# Editing a nanobody against nitrogen regulatory protein P-II

The surface this nanobody covers on bacterial nitrogen regulatory protein P-II is made of a helix, the neighbouring beta strands and the loops around them, with aliphatic side chains scattered among polar and charged ones.

The target sequence is: MQMLVIVLNRIEKLNDLLLELSNNNIVTGTIIDSSGMAKTLVDFYPNSLLFGSLRTILGENRPFNKTIFIVLPDEKVPLAMECVRKVSSEINGENVGVMFTIPVNHFESLNIQGS

The starting nanobody, 126 residues long, is: EVQLVESGGGLVQPGGSLRLSCAASGRTFRLFAMAWFRQAPGQEREFVAGIILSDGRTLYADSVRGRFTNSRDNSKNTLYLQMNSLRAEDTAVYYCAANLFNVIGGGEDPHIYIYWGQGTLVTVSS

Backbone model:
Amino acid sequence: MQMLVIVLNRIEKLNDLLLELSNNNIVTGTIIDSSGMAKTLVDFYPNSLLFGSLRTILGENRPFNKTIFIVLPDEKVPLAMECVRKVSSEINGENVGVMFTIPVNHFESLNIQGS
Amino acid sequence: EVQLVESGGGLVQPGGSLRLSCAASGRTFRLFAMAWFRQAPGQEREFVAGIILSDGRTLYADSVRGRFTNSRDNSKNTLYLQMNSLRAEDTAVYYCAANLFNVIGGGEDPHIYIYWGQGTLVTVSS
């Protein structure tokens, strides 16, 4: 078992990513709102000349990313990563996001009791 | 895939009531949540109400809290929106939406919803 972590800075592509994963039967996962360190520094120090160029690069005051956690069997991880690559390749420009995997030593579903 | 079809829209007087339905078909057993959005002419699409399908927990926009109620039938194939005490500002096309993924915060963000219906018109006029 591994957890695929996807930090998507271009949130306009979130729908496309979720649809691509769903089409490949990857339909489990958790999405949270998140912000990167650069955005946090700009927001925390609005008058800083040091962070002025970051403010220009970041643009609008909306959240700049979503973070997605997907726990998968090892054999499904390559497929999930390919889904991310496919959607990411359709995005022009920089600052698309990052993805990485981490090992999951133990995994348990907490919905053992049926409804 | 999942298809969503809204129905139950129509013309109603201020203070009246209306019940919208969203019929879901296809691979609906994988749905995590469903939601109602609405769009008035010249306005952005706005969140109205959402429901977690596993346990029925709901979230309402402040503008409809206390007046609108989400519910579903026992089959979980149809979501209802009971709209009471309707006002002129409730006039809009109402859309049903659904997603597959757990979302912690931001459930009112339309970007998380994969499936959308075609909409049903609700008109509140004297």

Numbering runs sequentially along each chain and follows no antibody scheme. All structures and changes in binding here are computed, not measured. Each trial edits the best design so far, called the template, and edits lie in the binder's CDR3 loop unless noted.

## Trial 1: L100I and Y115F

The predicted effect of L100I and Y115F on binding is favorable. The starting design has no reliable placement on the target, but now binder Ile100 rests against target Val27, in the loop after the helix, and binder Phe115 grazes target Ser22. A beta-branched side chain may suit that valine, though either edit could be responsible. Both enter the template.

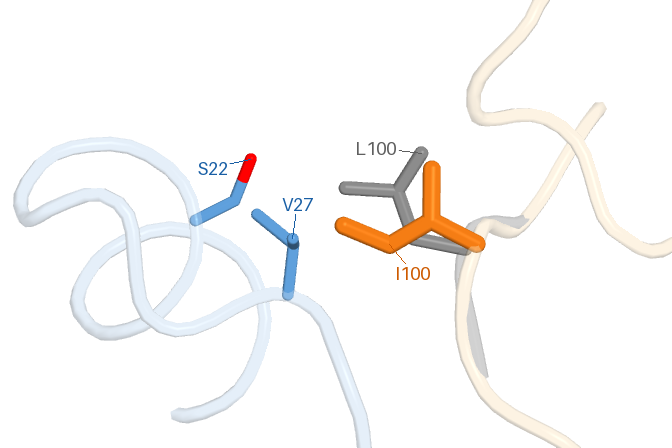
L100I near target Ser22 and Val27, with the old side chain gray, the new one orange and target residues blue. Only one of the repeated predictions is pictured each time, with dashes for its possible hydrogen bonds; the text goes by what most predictions agree on, which may be fewer bonds.

## Trial 2: G106R

After G106R, the binder is expected to lose affinity relative to the template. Binder Gly106 lightly touches target Asp33, so an arginine might seem to offer a salt bridge, yet the variant cannot be placed reliably. Perhaps the loop needs glycine's small size or backbone freedom. The glycine stays.

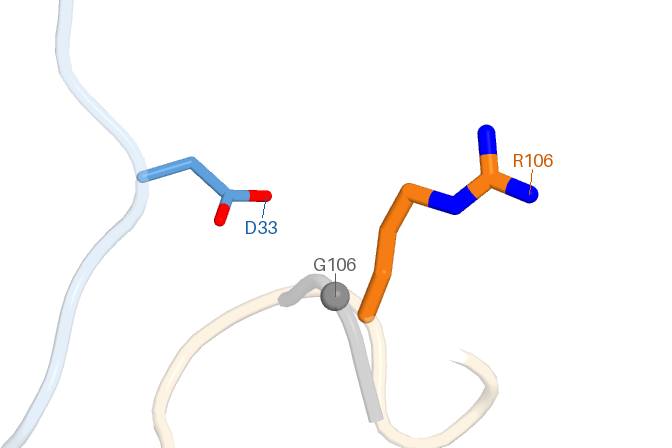
G106R beside target Asp33.

## Trial 3: I100S and N102L

The I100S, N102L variant shows greatly reduced predicted binding and is dropped. In the template, binder Asn102 pairs its backbone with target Gly29 and Ile31, while lying against and hydrogen bonding to target Thr30. The variant has no settled pose. Leucine's side chain cannot hydrogen bond, and serine offers target Val27 little nonpolar surface, so either could hurt.

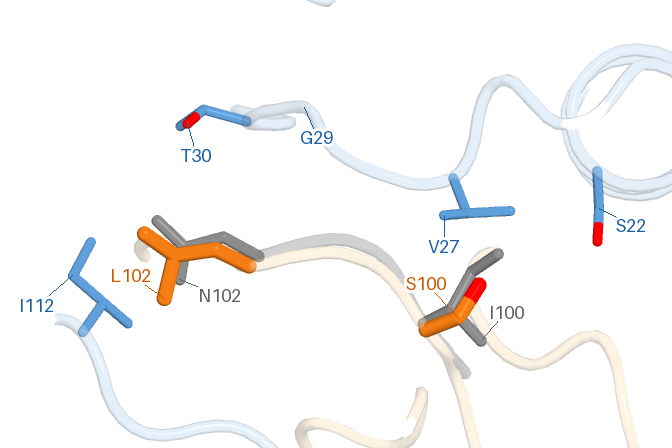
I100S and N102L near target Ser22, Val27, Gly29 and Thr30.

## Trial 4: F101L, D109N and I114K

For F101L, D109N and I114K, the prediction is a large loss of affinity. Binder Phe101 sits between helix and strand, against target Leu18, Ile26 through Gly29, and Ile31. Binder Asp109 forms a salt bridge with target Lys66, and binder Ile114 covers target Leu18 and Leu19. The edits remove the ring, neutralize the acid and put a charge beside leucines. Any of these might explain why no clear pose remains, and none is kept.

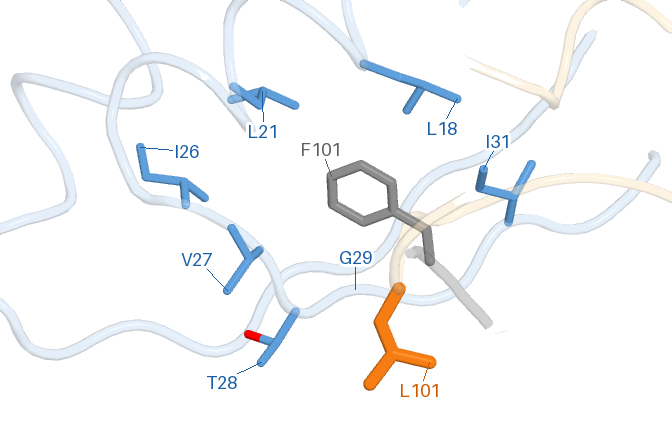
F101L, overlaid on the template's pose, among target Leu18, Leu21, Ile26 through Gly29, and Ile31.

## Trial 5: F29S, I100V and F115Y

The computed effect of F29S, I100V and F115Y comes out as unfavorable. Binder position 29, in CDR1, makes no steady contact before or after. Binder Val100 still meets target Val27, and binder Tyr115 still grazes target Ser22, but binder His111 loses its packing against target Ile11. The loop may shift subtly, though the contacts do not say which edit would move it. The template stands.

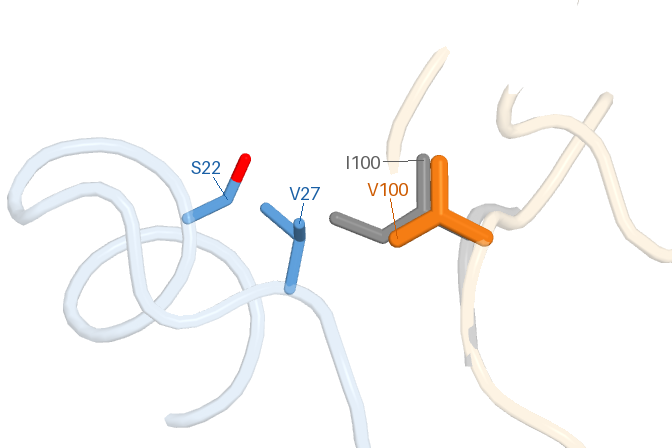
I100V near target Ser22 and Val27.

## Trial 6: R30V, F101I and N102P

The modelled effect of R30V, F101I and N102P is strongly detrimental, and the variant, lacking a dependable pose, is discarded. Binder Arg30, in CDR1, has no steady contact to lose, so suspicion falls on the other two edits. Isoleucine cannot reproduce the broad ring of binder Phe101, and proline lacks the amide hydrogen used in backbone pairing.

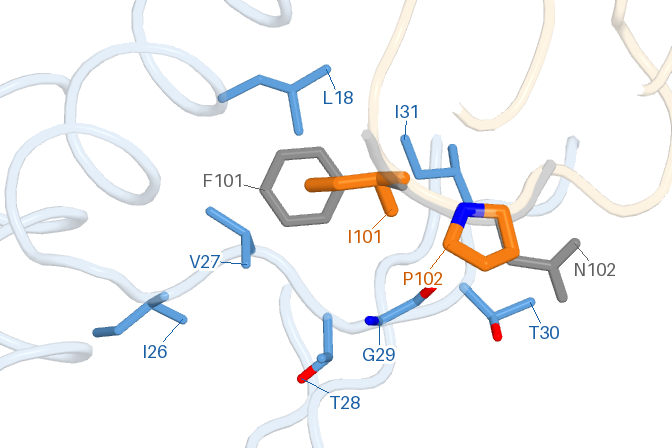
F101I and N102P beside target Leu18 and Ile26 through Ile31.

## Trial 7: D109Q

After D109Q, predicted affinity falls far below the template's. Glutamine is polar but longer and neutral, so it cannot keep the salt bridge to target Lys66, and no convincing pose emerges. This lone edit suggests that the aspartate's charge, or its exact reach, matters a great deal. It is retained as aspartate.

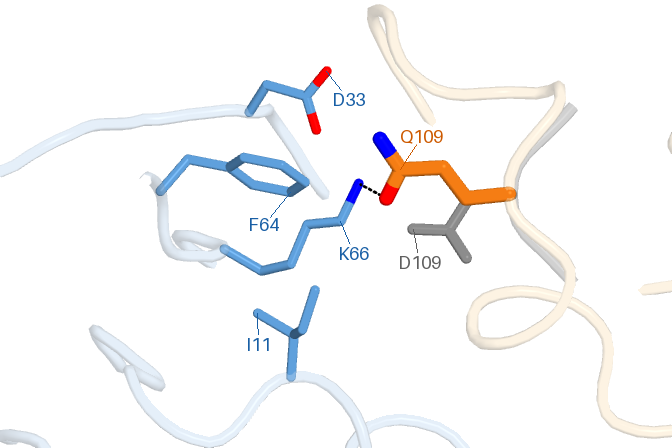
D109Q with target Ile11, Asp33, Phe64 and Lys66.

## Trial 8: I100F, H111A and F115H

The I100F, H111A, F115H variant shows reduced binding in the prediction and is set aside. Binder His111 lies against target Ile11, Glu12 and Leu14 and shares a backbone hydrogen bond with target Asn15. Alanine would give up most of that packing. With the pose uncertain, however, the new rings near target Val27 and Ser22 could also be to blame.

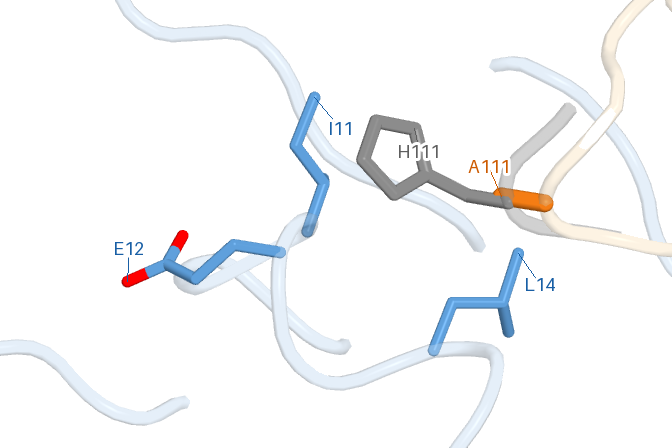
H111A beside target Ile11, Glu12 and Leu14.

## Trial 9: N102L, V103F and I104V

For N102L, V103F and I104V, the predicted outcome is a loss of affinity. This stretch runs along the target strand: binder Val103 touches target Ile31, while binder Ile104 bonds to that residue's backbone and lies against target Thr30 and Ile32. The variant's placement is unresolved. Losing the polar side chain at binder position 102, or adding bulk next door, may disturb the pairing. Nothing carries forward.

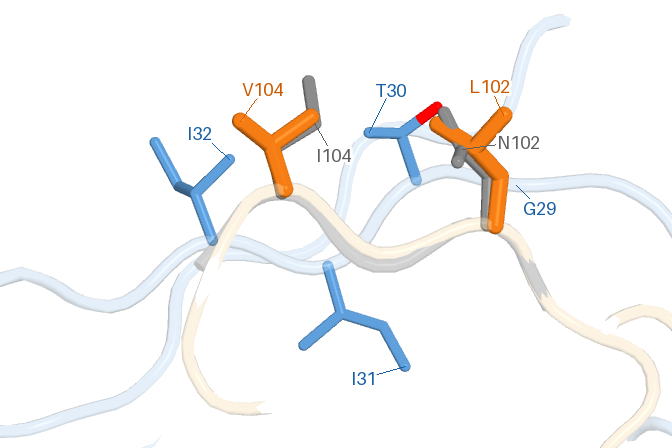
N102L and I104V along target Gly29 through Ile32.

## Trial 10: N102D and I112W

N102D with I112W is computed to be strongly unfavorable. Binder Ile112 only brushes target Leu14, Leu18 and Lys66, but light contact need not mean room for tryptophan. Aspartate, meanwhile, removes a hydrogen bond donor near target Thr30. There is no trustworthy pose to help separate these explanations, and the template is unchanged.

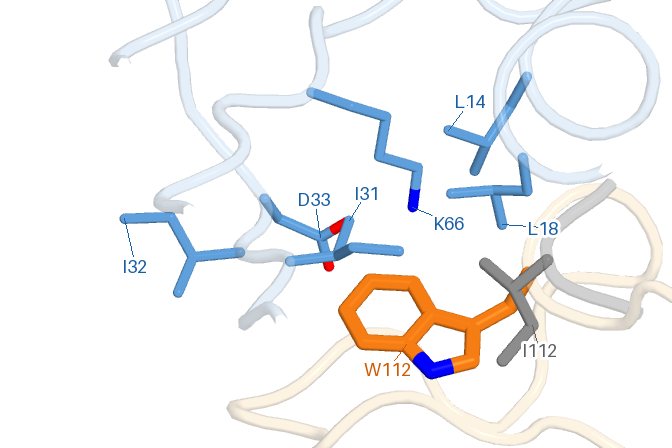
I112W among target Leu14, Leu18, Ile31 through Asp33, and Lys66.

## Trial 11: F101L, I104D and G106I

The predicted effect of F101L, I104D and G106I is severely detrimental. The binder loses its ring between target helix and strand, gains a charge beside target Ile32, and gives up the flexible glycine near target Asp33. Each plausibly contributes to the lack of a defined pose, and all are rejected.

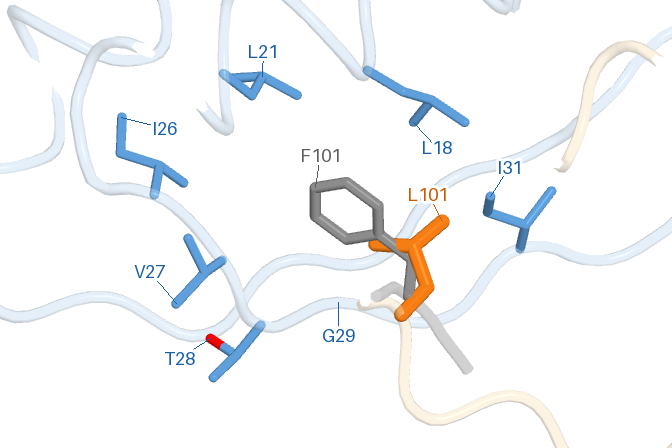
F101L, superimposed on the template's pose, with target Leu18, Leu21, Ile26 through Gly29, and Ile31.

## Trial 12: I104V and I114V

After I104V and I114V, the binder is expected to roughly match the template's affinity. Binder Val104 keeps the backbone bond to target Ile31 and the contact with target Ile32, though not Thr30. Binder Val114 still covers target Leu18 and Leu19, while binder Phe101 loses touch with target Ile26. Smaller nonpolar side chains seem tolerated at both sites, making I104V an unlikely culprit in trial 9. The template stays.

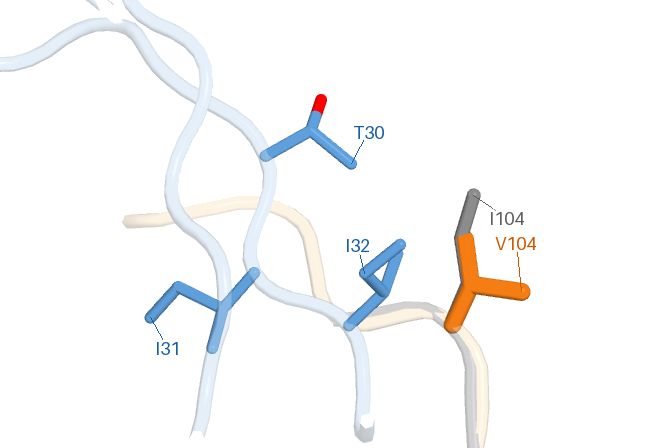
I104V beside target Thr30, Ile31 and Ile32.

## Trial 13: I100F, N102D and H111E

The I100F, N102D, H111E variant shows much weaker modelled binding, has no assured placement, and is dropped. Glutamate replaces the ring of binder His111 beside target Glu12, where like charges could repel. The other two edits have each appeared in a losing combination already, so the cause remains open.

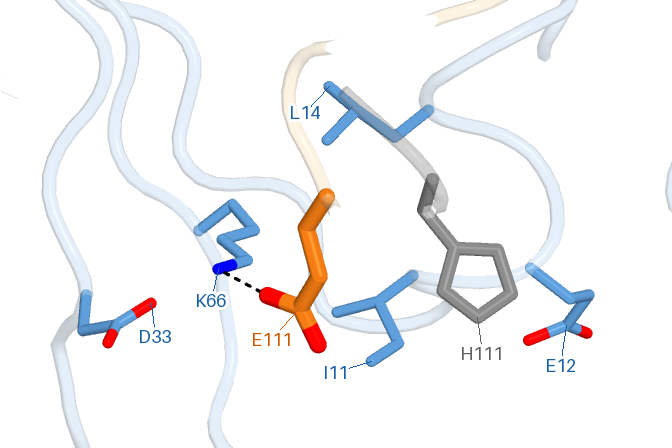
H111E with target Ile11, Glu12, Leu14, Asp33 and Lys66.

## Trial 14: I104D and I114N

For I104D and I114N, the prediction is a steep loss of affinity. These binder positions accept valine, but with polar replacements no firm pose is found. Target Ile32, Leu18 and Leu19 probably need nonpolar partners, since burying polar groups against them costs hydration without repayment. Neither edit is kept.

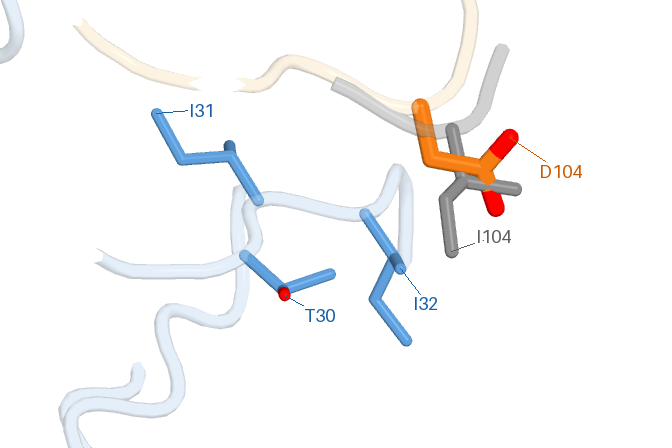
I104D beside target Thr30, Ile31 and Ile32.

## Trial 15: F101Y, N102E and I114M

The computed effect of F101Y, N102E and I114M comes out as strongly favorable. Binder Tyr101 keeps most of the phenylalanine's packing and adds hydrogen bonds to the backbone of target Leu18, Ser22 and Ile26. Binder Glu102 preserves the asparagine's strand contacts, binder Met114 still covers target Leu18 and Leu19, and binder Phe115 now reaches that Leu19 too. The tyrosine hydroxyl, satisfying backbone groups at a largely nonpolar site, is an attractive explanation, but no variant isolates it. All three edits join the template.

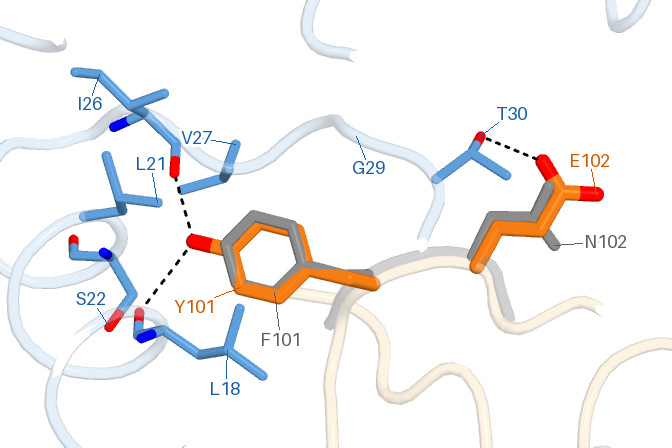
F101Y and N102E among target Leu18, Ser22, Ile26, Val27, Gly29 and Thr30.

## Trial 16: N99I

The predicted effect of N99I on binding is favorable. Binder Asn99 has no steady target contact, whereas isoleucine just reaches target Leu18 and Ile31. Elsewhere, binder Tyr101 loses its packing against target Ile31, as does binder His111 against target Leu14. Isoleucine may extend the nonpolar patch or steady the loop, but the contacts alone do not explain the gain. The edit carries forward.

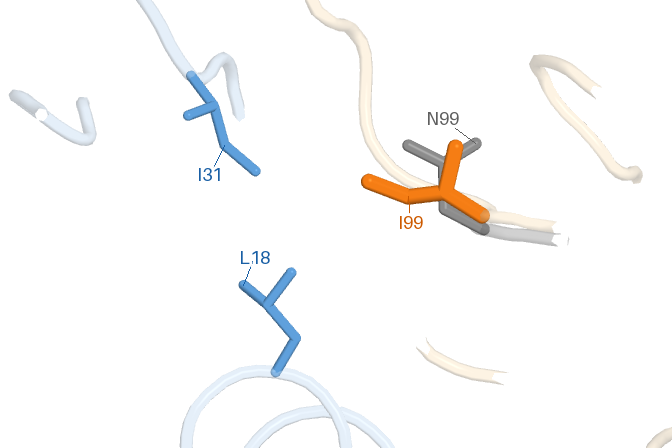
N99I near target Leu18 and Ile31.

## Trial 17: Y113R

After Y113R, the binder is expected to have far less affinity than the template. Binder Tyr113 only skims target Asn15, too little contact to explain why the variant has no reliable pose. The ring may support the loop's own shape, or the charge may be unwelcome. The tyrosine stays.

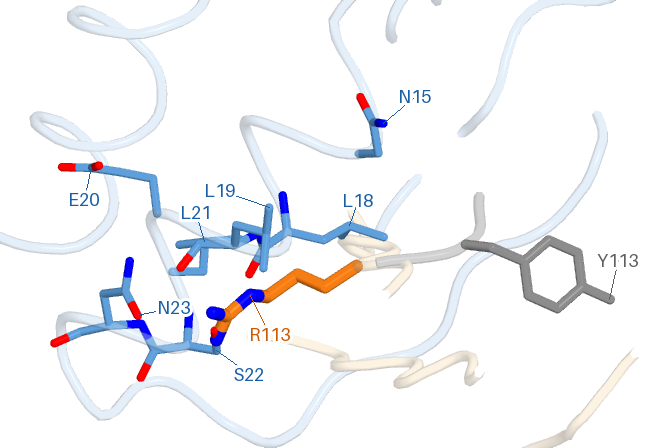
Y113R, overlaid on the template's pose, near target Asn15 and Leu18 through Asn23.

## The design with N99I, L100I, F101Y, N102E, I114M and Y115F

The best design is the template from trial 16: EVQLVESGGGLVQPGGSLRLSCAASGRTFRLFAMAWFRQAPGQEREFVAGIILSDGRTLYADSVRGRFTNSRDNSKNTLYLQMNSLRAEDTAVYYCAAIIYEVIGGGEDPHIYMFWGQGTLVTVSS

It is predicted to bind far better than the start, with moderate confidence in the modelled interface. CDR3 supplies nearly all the contacts, including a hydrogen bond from the backbone of binder Gly106 to target Asp33, while binder Phe29 in CDR1 leans on target Val27.

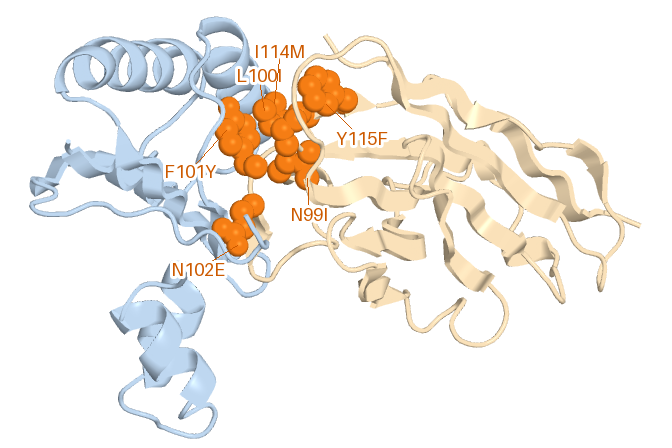
The final complex, with the target pale blue, the binder pale orange and side chains that differ from the start as orange spheres.

## What this target wants from a binder

The predictions favor a CDR3 whose backbone, at positions 102 and 104, pairs with target Gly29 and Ile31. Beside that pairing, they favor an aromatic residue at binder position 101, with the best design using tyrosine to reach the target backbone. At binder position 102, asparagine or glutamate can hydrogen bond to target Thr30.

Around this core, they favor nonpolar binder side chains: isoleucine at 99 and 100, valine at 103, isoleucine or valine at 104, and methionine, isoleucine or valine at 114, with Phe115 alongside on the target helix. They also favor keeping binder Asp109 opposite target Lys66, and binder His111 against target Ile11 and Glu12.

The clearest things to avoid, each tested alone, are glutamine at binder position 109 and arginine at 106 or 113. With less certainty, because the edits come in combinations, the predictions also disfavor aliphatic residues at binder position 101, leucine, proline or aspartate at 102, large rings at 100, 103 or 112, and polar side chains at 100, 104 or 114.